The starting design is a nanobody modelled against a largely helical surface of a bacterial TRCF domain-containing protein.

Target sequence: VQRDKSECLINLRVDAYIPETYIADGPGRIEAYKRIAAIQTPEDAADVLDELIDRYGDPPPSVSDLVNVSLARVQA

Starting nanobody: QVQLVESGGGLVQAGDSLRLACAASGITSSIIISGWFRQAPGKEREYIARIIVGGTSTYYADSVKGRYTISRDNAKNTAYLQMNSLKPEDTANYYCAASLIYLTPDEWRLFQYWGQGTQVTVSS

Here is the predicted structure of the unmutated complex.
């Protein structure tokens, strides 16, 4: 086995961020982080995704990982 | 524990329209995206459309943009694919899929639930 389960989880968390290439504006990135952290339901996630896609386009994997971490937390 | 069943496929002529439906059952309240794929014989599966469940944002592959429209009736847990101006190259087995997490277009292999497929054949 080439990969440890713990390495996969660590890599996932390290790769979850909002790059400047997606949201160039610093205050905008901070607001997006806050919106994602506030997700409490799948409906919240859908609202956040709608706004991100509308304003900035389809999120890259690092941003989708942020949303999915919040979804996993609220489904636990 | 989501099950997906496609319907609406068939044989049509070039220029015709078809509407596919994908009925979801089971524990459907956690679905975050519904997507449509197609696969022609001898070709790789193509991700063609996606909708955010509970939202309005859509994605379309360039090959179908402007001709296909994805929609969803959340009360019926059913996603639809309206296909207009069909061409012979649209001939394929069409699959619906659902995911409990957001997936980018490049992550399509990670879709968790898949239907059995419905055949669409477009003759010239």
């Amino acid at each position: 086995v080439q990969r440890d389960k713990s390495e996969c989880l660590i890599n996932l968390r390290v790769d979850a961020y909002i790059p400047e290439t997606y949201i160039a504006d610093g205050p905008g990135r901070i607001e997006a982080y806050k919106r994602i952290a506030a997700i409490q339901t799948p409906e919240d996630a859908a609202d956040v995704l709608d706004e991100l896609i509308d304003r900035y386009g389809d999120p890259p994997p690092s941003v989708s990982d942020l949303v999915n971490v919040s979804l996993a937390r609220v489904q636990a | 524990q989501v099950q997906l069943v496609e319907s609406g496929g068939g044989l049509v002529q070039a220029g015709d329209s078809l509407r596919l439906a994908c009925a979801a059952s089971g524990i459907t309240s956690s679905i975050i995206i519904s997507g449509w794929f197609r696969q022609a014989p001898g070709k790789e599966r193509e991700y063609i459309a996606r909708i955010i469940v509970g939202g309005t944002s859509t994605y379309y592959a360039d090959s179908v943009k402007g001709r296909y429209t994805i929609s969803r009736d959340n009360a019926k847990n059913t996603a639809y694919l309206q296909m207009n101006s069909l061409k012979p190259e649209d001939t394929a087995n069409y699959y619906c899929a659902a995911s409990l997490i957001y997936l980018t277009p490049d992550e399509w292999r990670l879709f968790q639930y898949w239907g059995q497929g419905t055949q669409v054949t477009v003759s010239s």

In the binder, numbered sequentially rather than by an antibody scheme, I32 of CDR1 rests on target A46 and L71. CDR2 lies along target A46, D50 and I53, while CDR3 reaches target L49, P59, S64 and N68. All structures and outcomes here are computed, not measured, and real binding may differ. Each design is compared with the template, the best design so far.

## Positions 32 and 52

Binder I32 shares target A46 with binder I52, which also touches target I53. What happens with I32F and I52L?

The design ranks higher and becomes the template. F32 spreads across target P42, A45, A46, L49 and L71, while L52 keeps only A46. The ring plausibly covers this nonpolar patch well, although the substitutions are not separated.

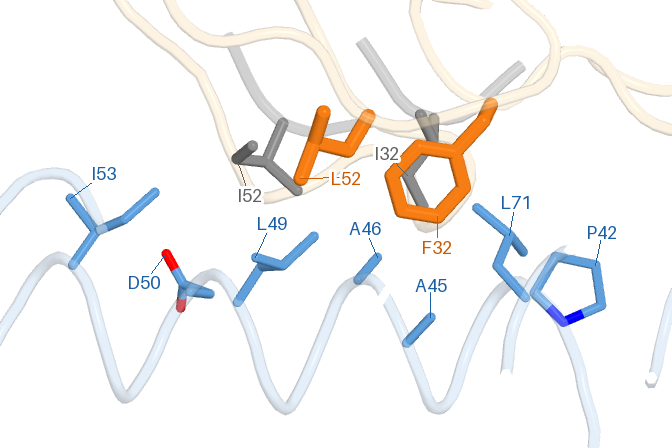
I32F and I52L near target A46, L49 and L71, with old side chains gray, new ones orange and target residues blue. The close-ups each come from a single predicted structure, whose polar contacts are dashed; the description keeps to bonds found in a majority of the models.

## Positions 102 and 103

Binder Y102 lies against target L49 and S64, its backbone hydrogen-bonded to N68; binder L103 has no consistent partner. How do Y102A and L103S fare?

The predicted effect is strongly negative, and the nanobody can no longer be placed reliably. Losing the tyrosine's broad surface is the likelier cause.

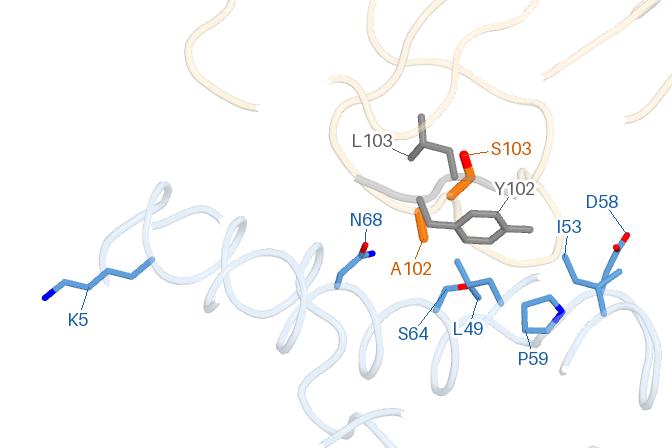
Y102A and L103S near target L49, S64 and N68.

## Positions 32 and 100

Binder F32 covers the nonpolar patch, and the L100 backbone hydrogen-bonds to target Q75. What follows from F32V and L100A?

This design ranks far lower. The nanobody shifts, with V32 only grazing target P42 and L71, and A100 grazing L71. Shrinking both side chains probably leaves this region underfilled.

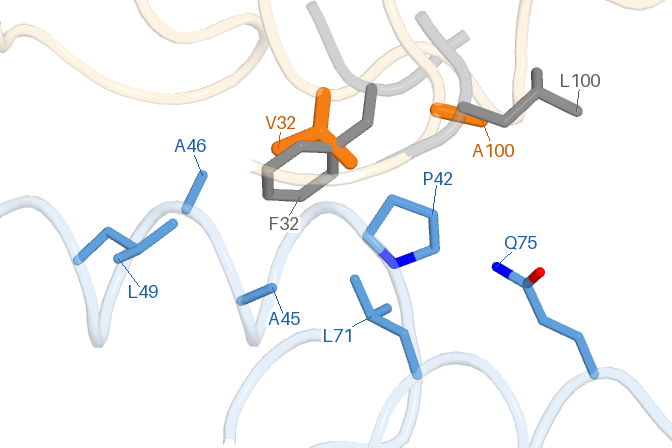
F32V and L100A near target P42, L71 and Q75.

## Positions 30 and 110

Binder S30 touches target P42 and makes a backbone hydrogen bond to Q75, whereas binder L110 has no regular contact. What about S30L with L110W?

The pair is predicted to be deleterious. W110 reaches target K5 and L30 keeps target P42, but the bond from position 30 disappears, which may outweigh the added packing.

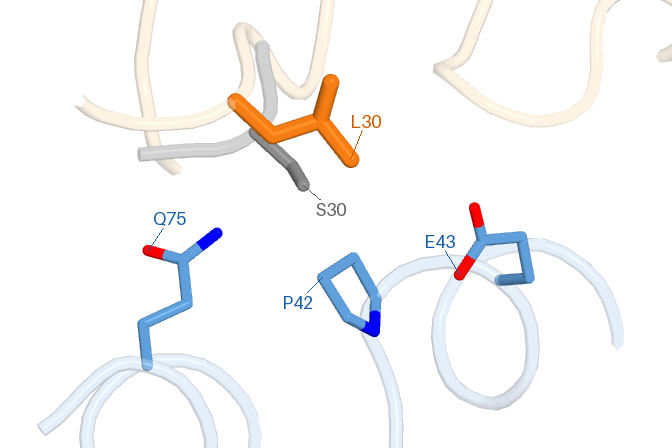
S30L beside target P42, E43 and Q75.

## Positions 57 and 101

Binder S57 hydrogen-bonds to target D50, and binder I101 meets target K5 and N68. Do S57G and I101R change the ranking?

Together they are predicted to be neutral, and the template stays. G57 bonds to target D50 through its backbone and R101 still meets target N68, so the main partners seem preserved.

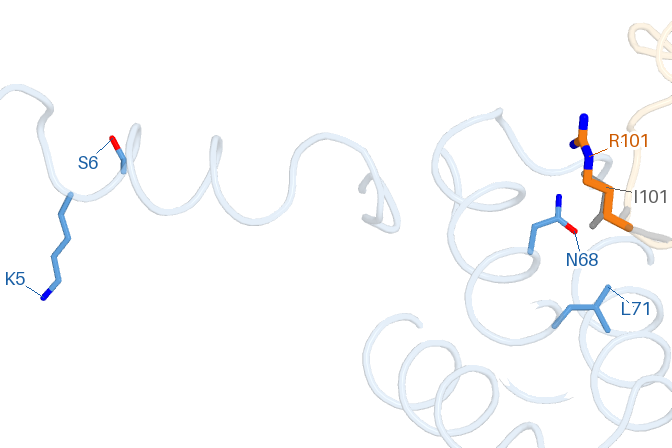
I101R near target K5, N68 and L71.

## Positions 30 and 50

Binder S30 contacts target P42 and Q75, while binder R50 just brushes target I53. Where do S30L and R50Y lead?

They are expected to reduce affinity sharply. L30 only skims target E43 and Q75, and Y50 gains nothing on target I53. Both S30L designs lose serine's backbone bond, but the contacts do not explain the size of this drop.

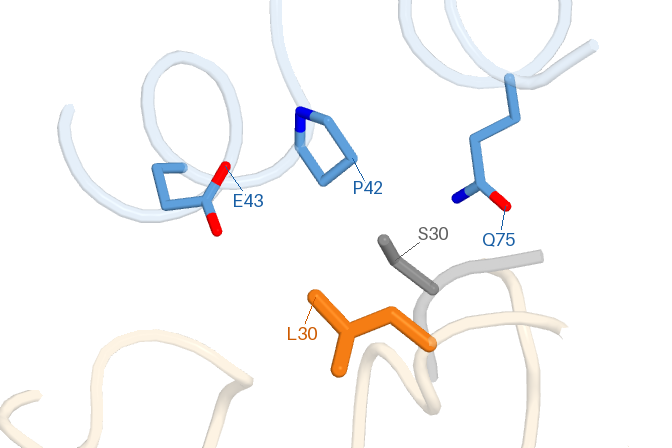
S30L with target P42, E43 and Q75.

## Positions 32 and 101

With binder F32 on the nonpolar patch and I101 against target K5 and N68, what do F32V and I101L do?

The design ranks lower. L101 keeps the same partners, but V32 retains only target P42 and L71. Valine is probably too short to span the patch.

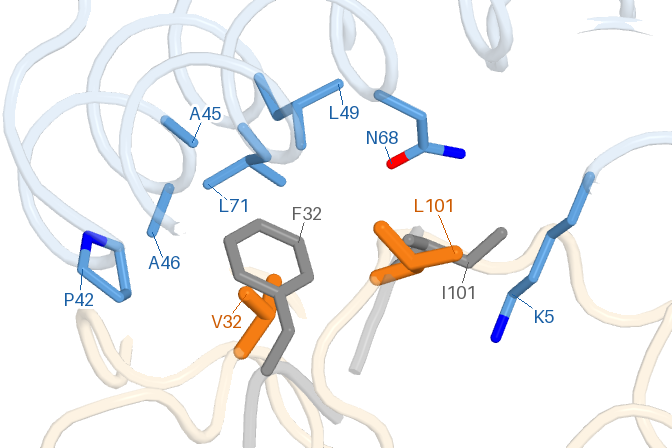
F32V and I101L near target P42, N68 and L71.

## Positions 54 and 56

Binder G54 hardly reaches target E43 and A46, and binder T56 makes no lasting contact. What should we expect from G54S and T56I?

The predicted effect is positive, and both enter the template. S54 hydrogen-bonds to target D50 and I56 leans against it, although binder L52 and V53 lose packing. A hydroxyl for the carboxylate, with nonpolar cover nearby, may suit this aspartate.

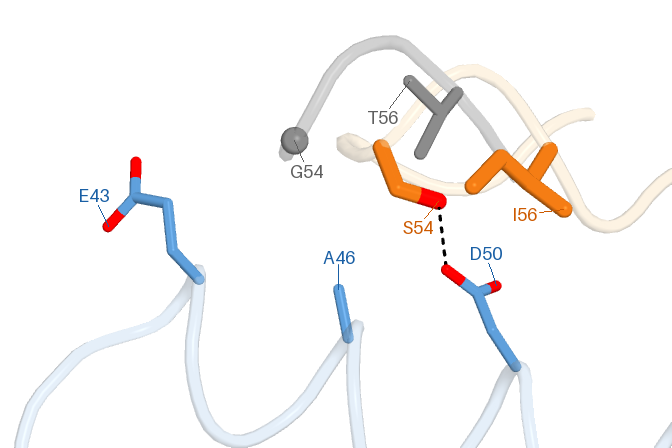
G54S and T56I near target E43, A46 and D50.

## Positions 30 and 54

Binder S30 still contacts target P42 and Q75, and binder S54 now bonds to target D50. How does S30D with S54P compare?

It ranks much lower. P54 meets target P42 and E43 instead, binder I56 leaves D50, and D30 keeps only its bond to target Q75. Proline cannot donate a hydrogen bond and may reshape the loop, though the added charge could also matter.

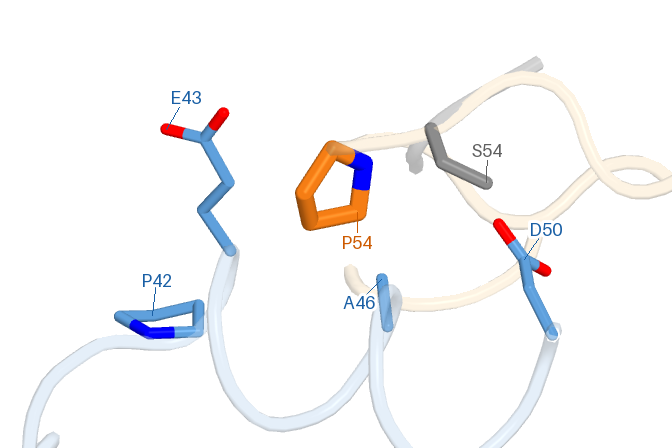
S54P near target P42, E43 and D50.

## Positions 31 and 100

Binder I31 has no stable contact, and L100 bonds to target Q75 through its backbone. What comes of I31L and L100F?

The ranking is essentially unchanged, so the template is kept. L31 remains unengaged, and F100 preserves the backbone bond. New contacts with target I53 and S64 elsewhere may offset those lost by CDR1.

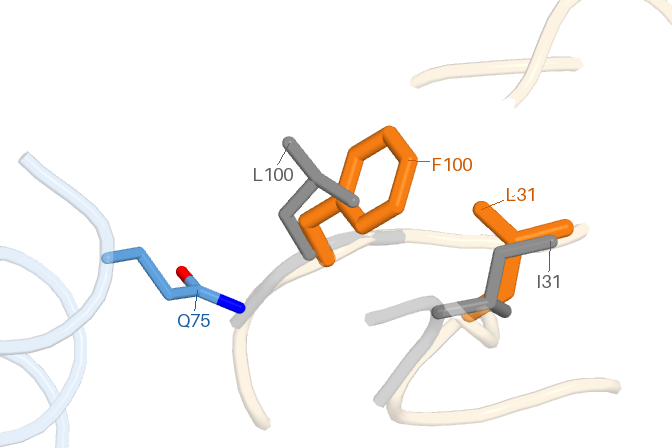
L100F and I31L with target Q75.

## Positions 100 and 103

Binder L100 has its backbone bond to target Q75, and binder L103 lacks a consistent partner. What if L100F comes with L103I?

This pair is expected to enhance affinity and is carried forward. Neither position gains a contact, and CDR1 again loses some. However, binder Y102 now hydrogen-bonds to target D58, and binder T104 bonds to the target P59 backbone and touches S64. Since L100F with I31L is neutral, L103I may help by adjusting the shape of CDR3.

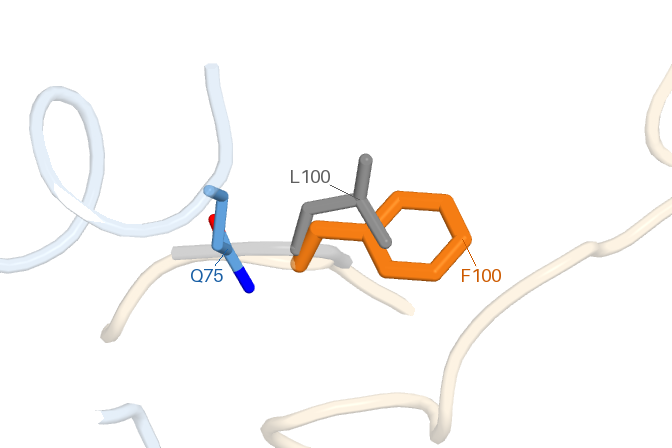
L100F beside target Q75.

## Positions 102 and 105

Binder Y102 now engages target L49, D58, P59, S64 and N68, and binder P105 rests on D58. What is the effect of Y102K and P105Y?

They are predicted to be strongly deleterious, and no dependable placement emerges. This echoes the earlier loss of the tyrosine ring, though removing proline may also loosen the loop.

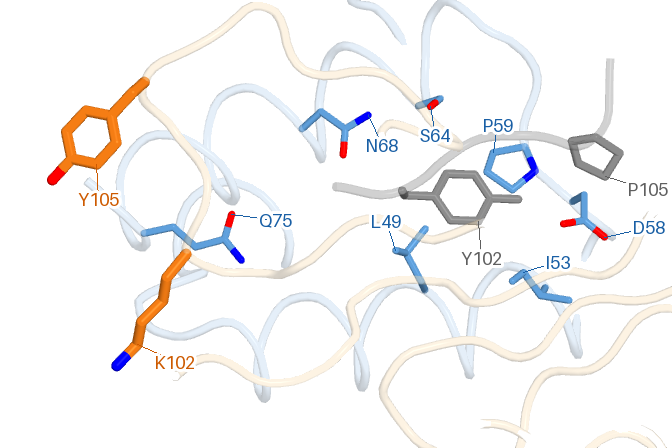
Y102K and P105Y laid onto the template's pose, near target L49, D58 and S64.

## Positions 57 and 100

Binder S57 bonds to target D50 and touches I53, while the binder's F100 backbone bonds to target Q75. How do S57G and F100I rank?

They rank lower. Both new residues make backbone bonds, to target D50 and Q75 respectively, yet binder I56, Y102 and T104 lose contacts. S57G belongs to a neutral pair earlier, so F100I or the altered CDR2 surroundings may be responsible.

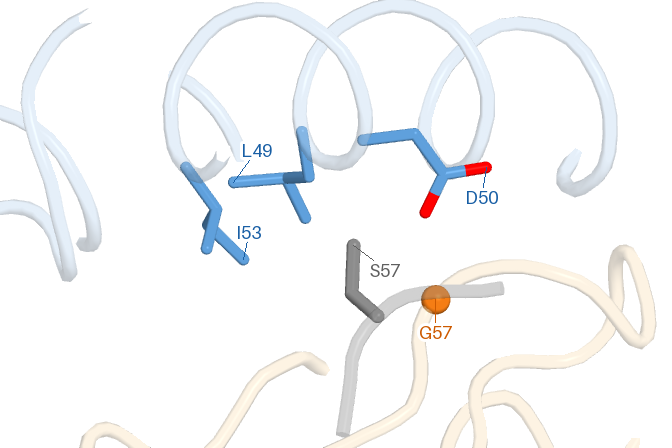
S57G near target L49, D50 and I53.

## Positions 50 and 54

In this template, binder R50 forms a salt bridge with target D58, and binder S54 bonds to target D50. What do R50Q and S54L bring?

The predicted effect is negative. Q50 has no firm contact, L54 rests on target A46, and binder Y102 loses its bond to target D58. Nonpolar packing apparently does not compensate for taking partners from both aspartates.

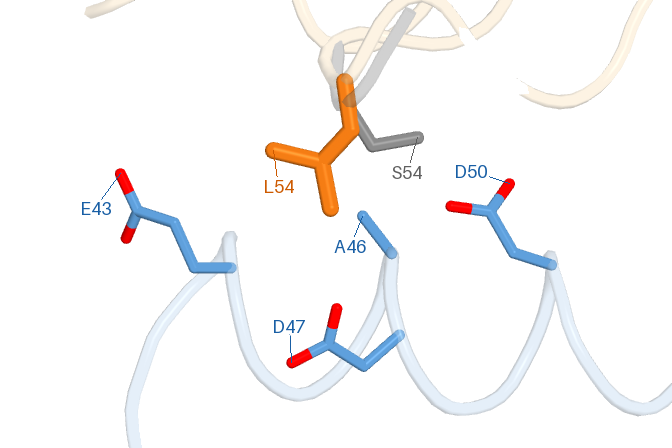
S54L near target A46, D47 and D50.

## Positions 56 and 104

Binder I56 leans on target D50; binder T104 bonds to the target P59 backbone and touches P61 and S64. What happens with I56K and T104A?

Affinity is expected to fall. K56 touches target D50 without forming a salt bridge, and A104 scarcely reaches target P59 and S64. The missing threonine hydroxyl is a likely contributor.

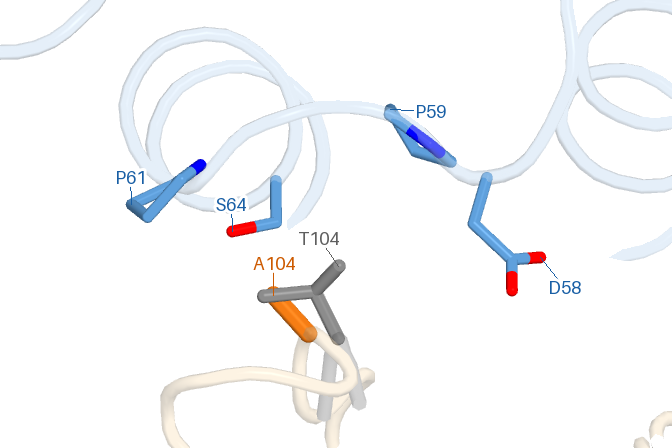
T104A near target P59, P61 and S64.

## Another pair at 57 and 101

Binder S57 contacts target D50 and I53, and binder I101 lies on target N68 and L71. How do S57N and I101V compare?

The design ranks lower. N57 bonds to target D50, but binder S54 and I56 lose it, and V101 no longer reaches target L71. Asparagine may crowd its neighbours, while valine offers less surface.

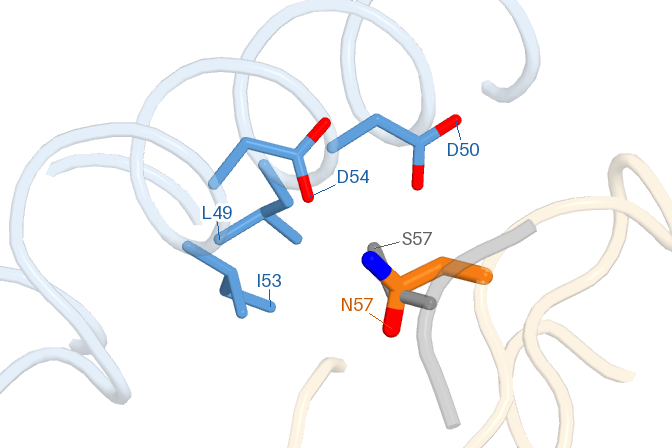
S57N near target D50, I53 and D54.

## Positions 32 and 56

Binder F32 covers target A45, A46, L49 and L71, with binder I56 against target D50. What follows from F32L and I56S?

The predicted effect is large and negative. L32 touches only target P42 and A46, S56 hardly meets target D50, and CDR3 loses contacts too. Thinner packing at both sites may unsettle the wider interface.

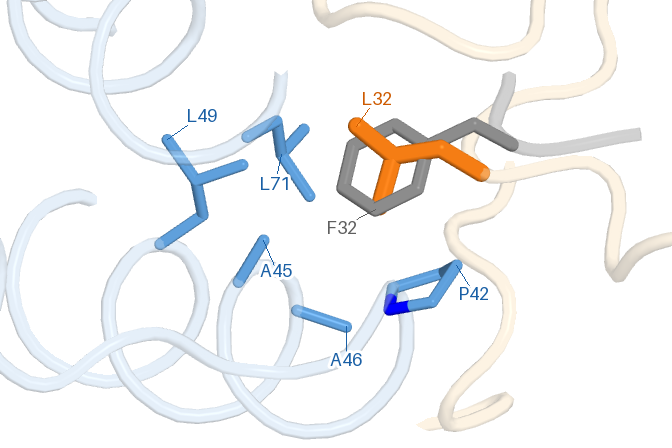
F32L near target P42, A46 and L71.

## Returning to 32 and 52

Binder F32 sits on the nonpolar patch, while L52 lightly touches target L49, D50 and I53. What if F32I and L52I restore the starting residues?

The reversal is predicted to be neutral, and the template stands. I32 meets target P42 and L71, and I52 meets target A46 and I53. The isoleucines may share the patch between them, and the contacts since added in CDR2 and CDR3 may make the ring less necessary.

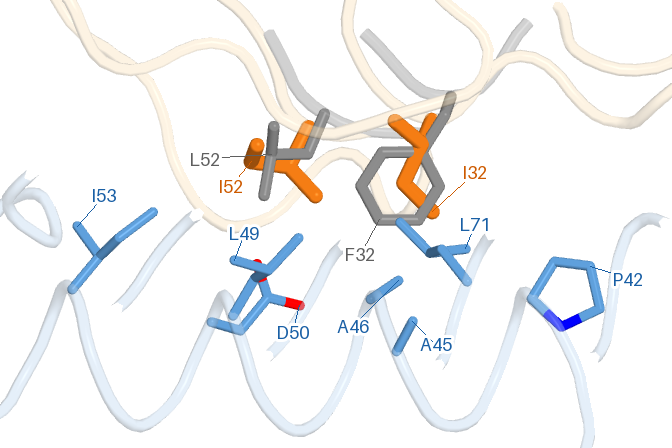
F32I and L52I near target P42, A46, I53 and L71.

## What the predictions favor

The best design carries I32F, I52L, G54S, T56I, L100F and L103I. It ranks far higher than the start, and its interface is predicted with confidence.

Final nanobody: QVQLVESGGGLVQAGDSLRLACAASGITSSIFISGWFRQAPGKEREYIARILVSGISTYYADSVKGRYTISRDNAKNTAYLQMNSLKPEDTANYYCAASFIYITPDEWRLFQYWGQGTQVTVSS

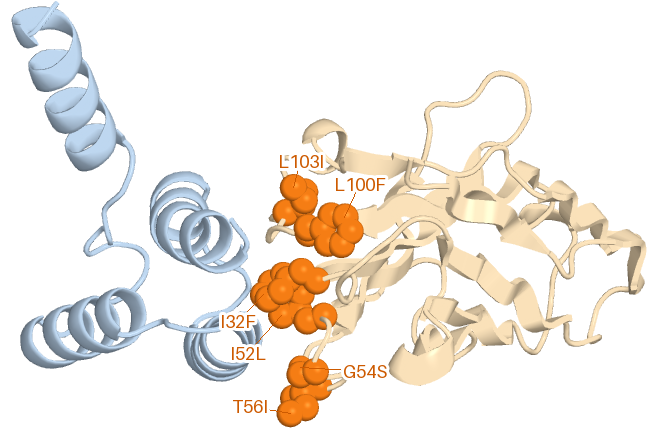
The final complex, with the target pale blue, the binder pale orange and side chains that differ from the start as orange spheres.

Because substitutions come in pairs, preferences at single positions are inferences. On the target's A45, A46, L49 and L71 patch, the predictions favor a substantial nonpolar residue at binder position 32: phenylalanine or, in the final setting, isoleucine paired with I52. Designs with valine or leucine at 32 rank lower.

Around target D50, they favor small hydrogen-bond donors at binder 54 and 57, with nonpolar I56 alongside. Target D58 is well served by the charge of binder R50 and the hydroxyl of Y102. In CDR3, they favor F100 together with I103, I101 against target N68 and L71, the Y102 ring over target L49, P59 and S64, and a T104 hydroxyl for the target backbone.

They argue against replacing binder Y102, putting leucine or aspartate at binder 30, and trading the polar partners of the target's aspartates for proline or nonpolar bulk.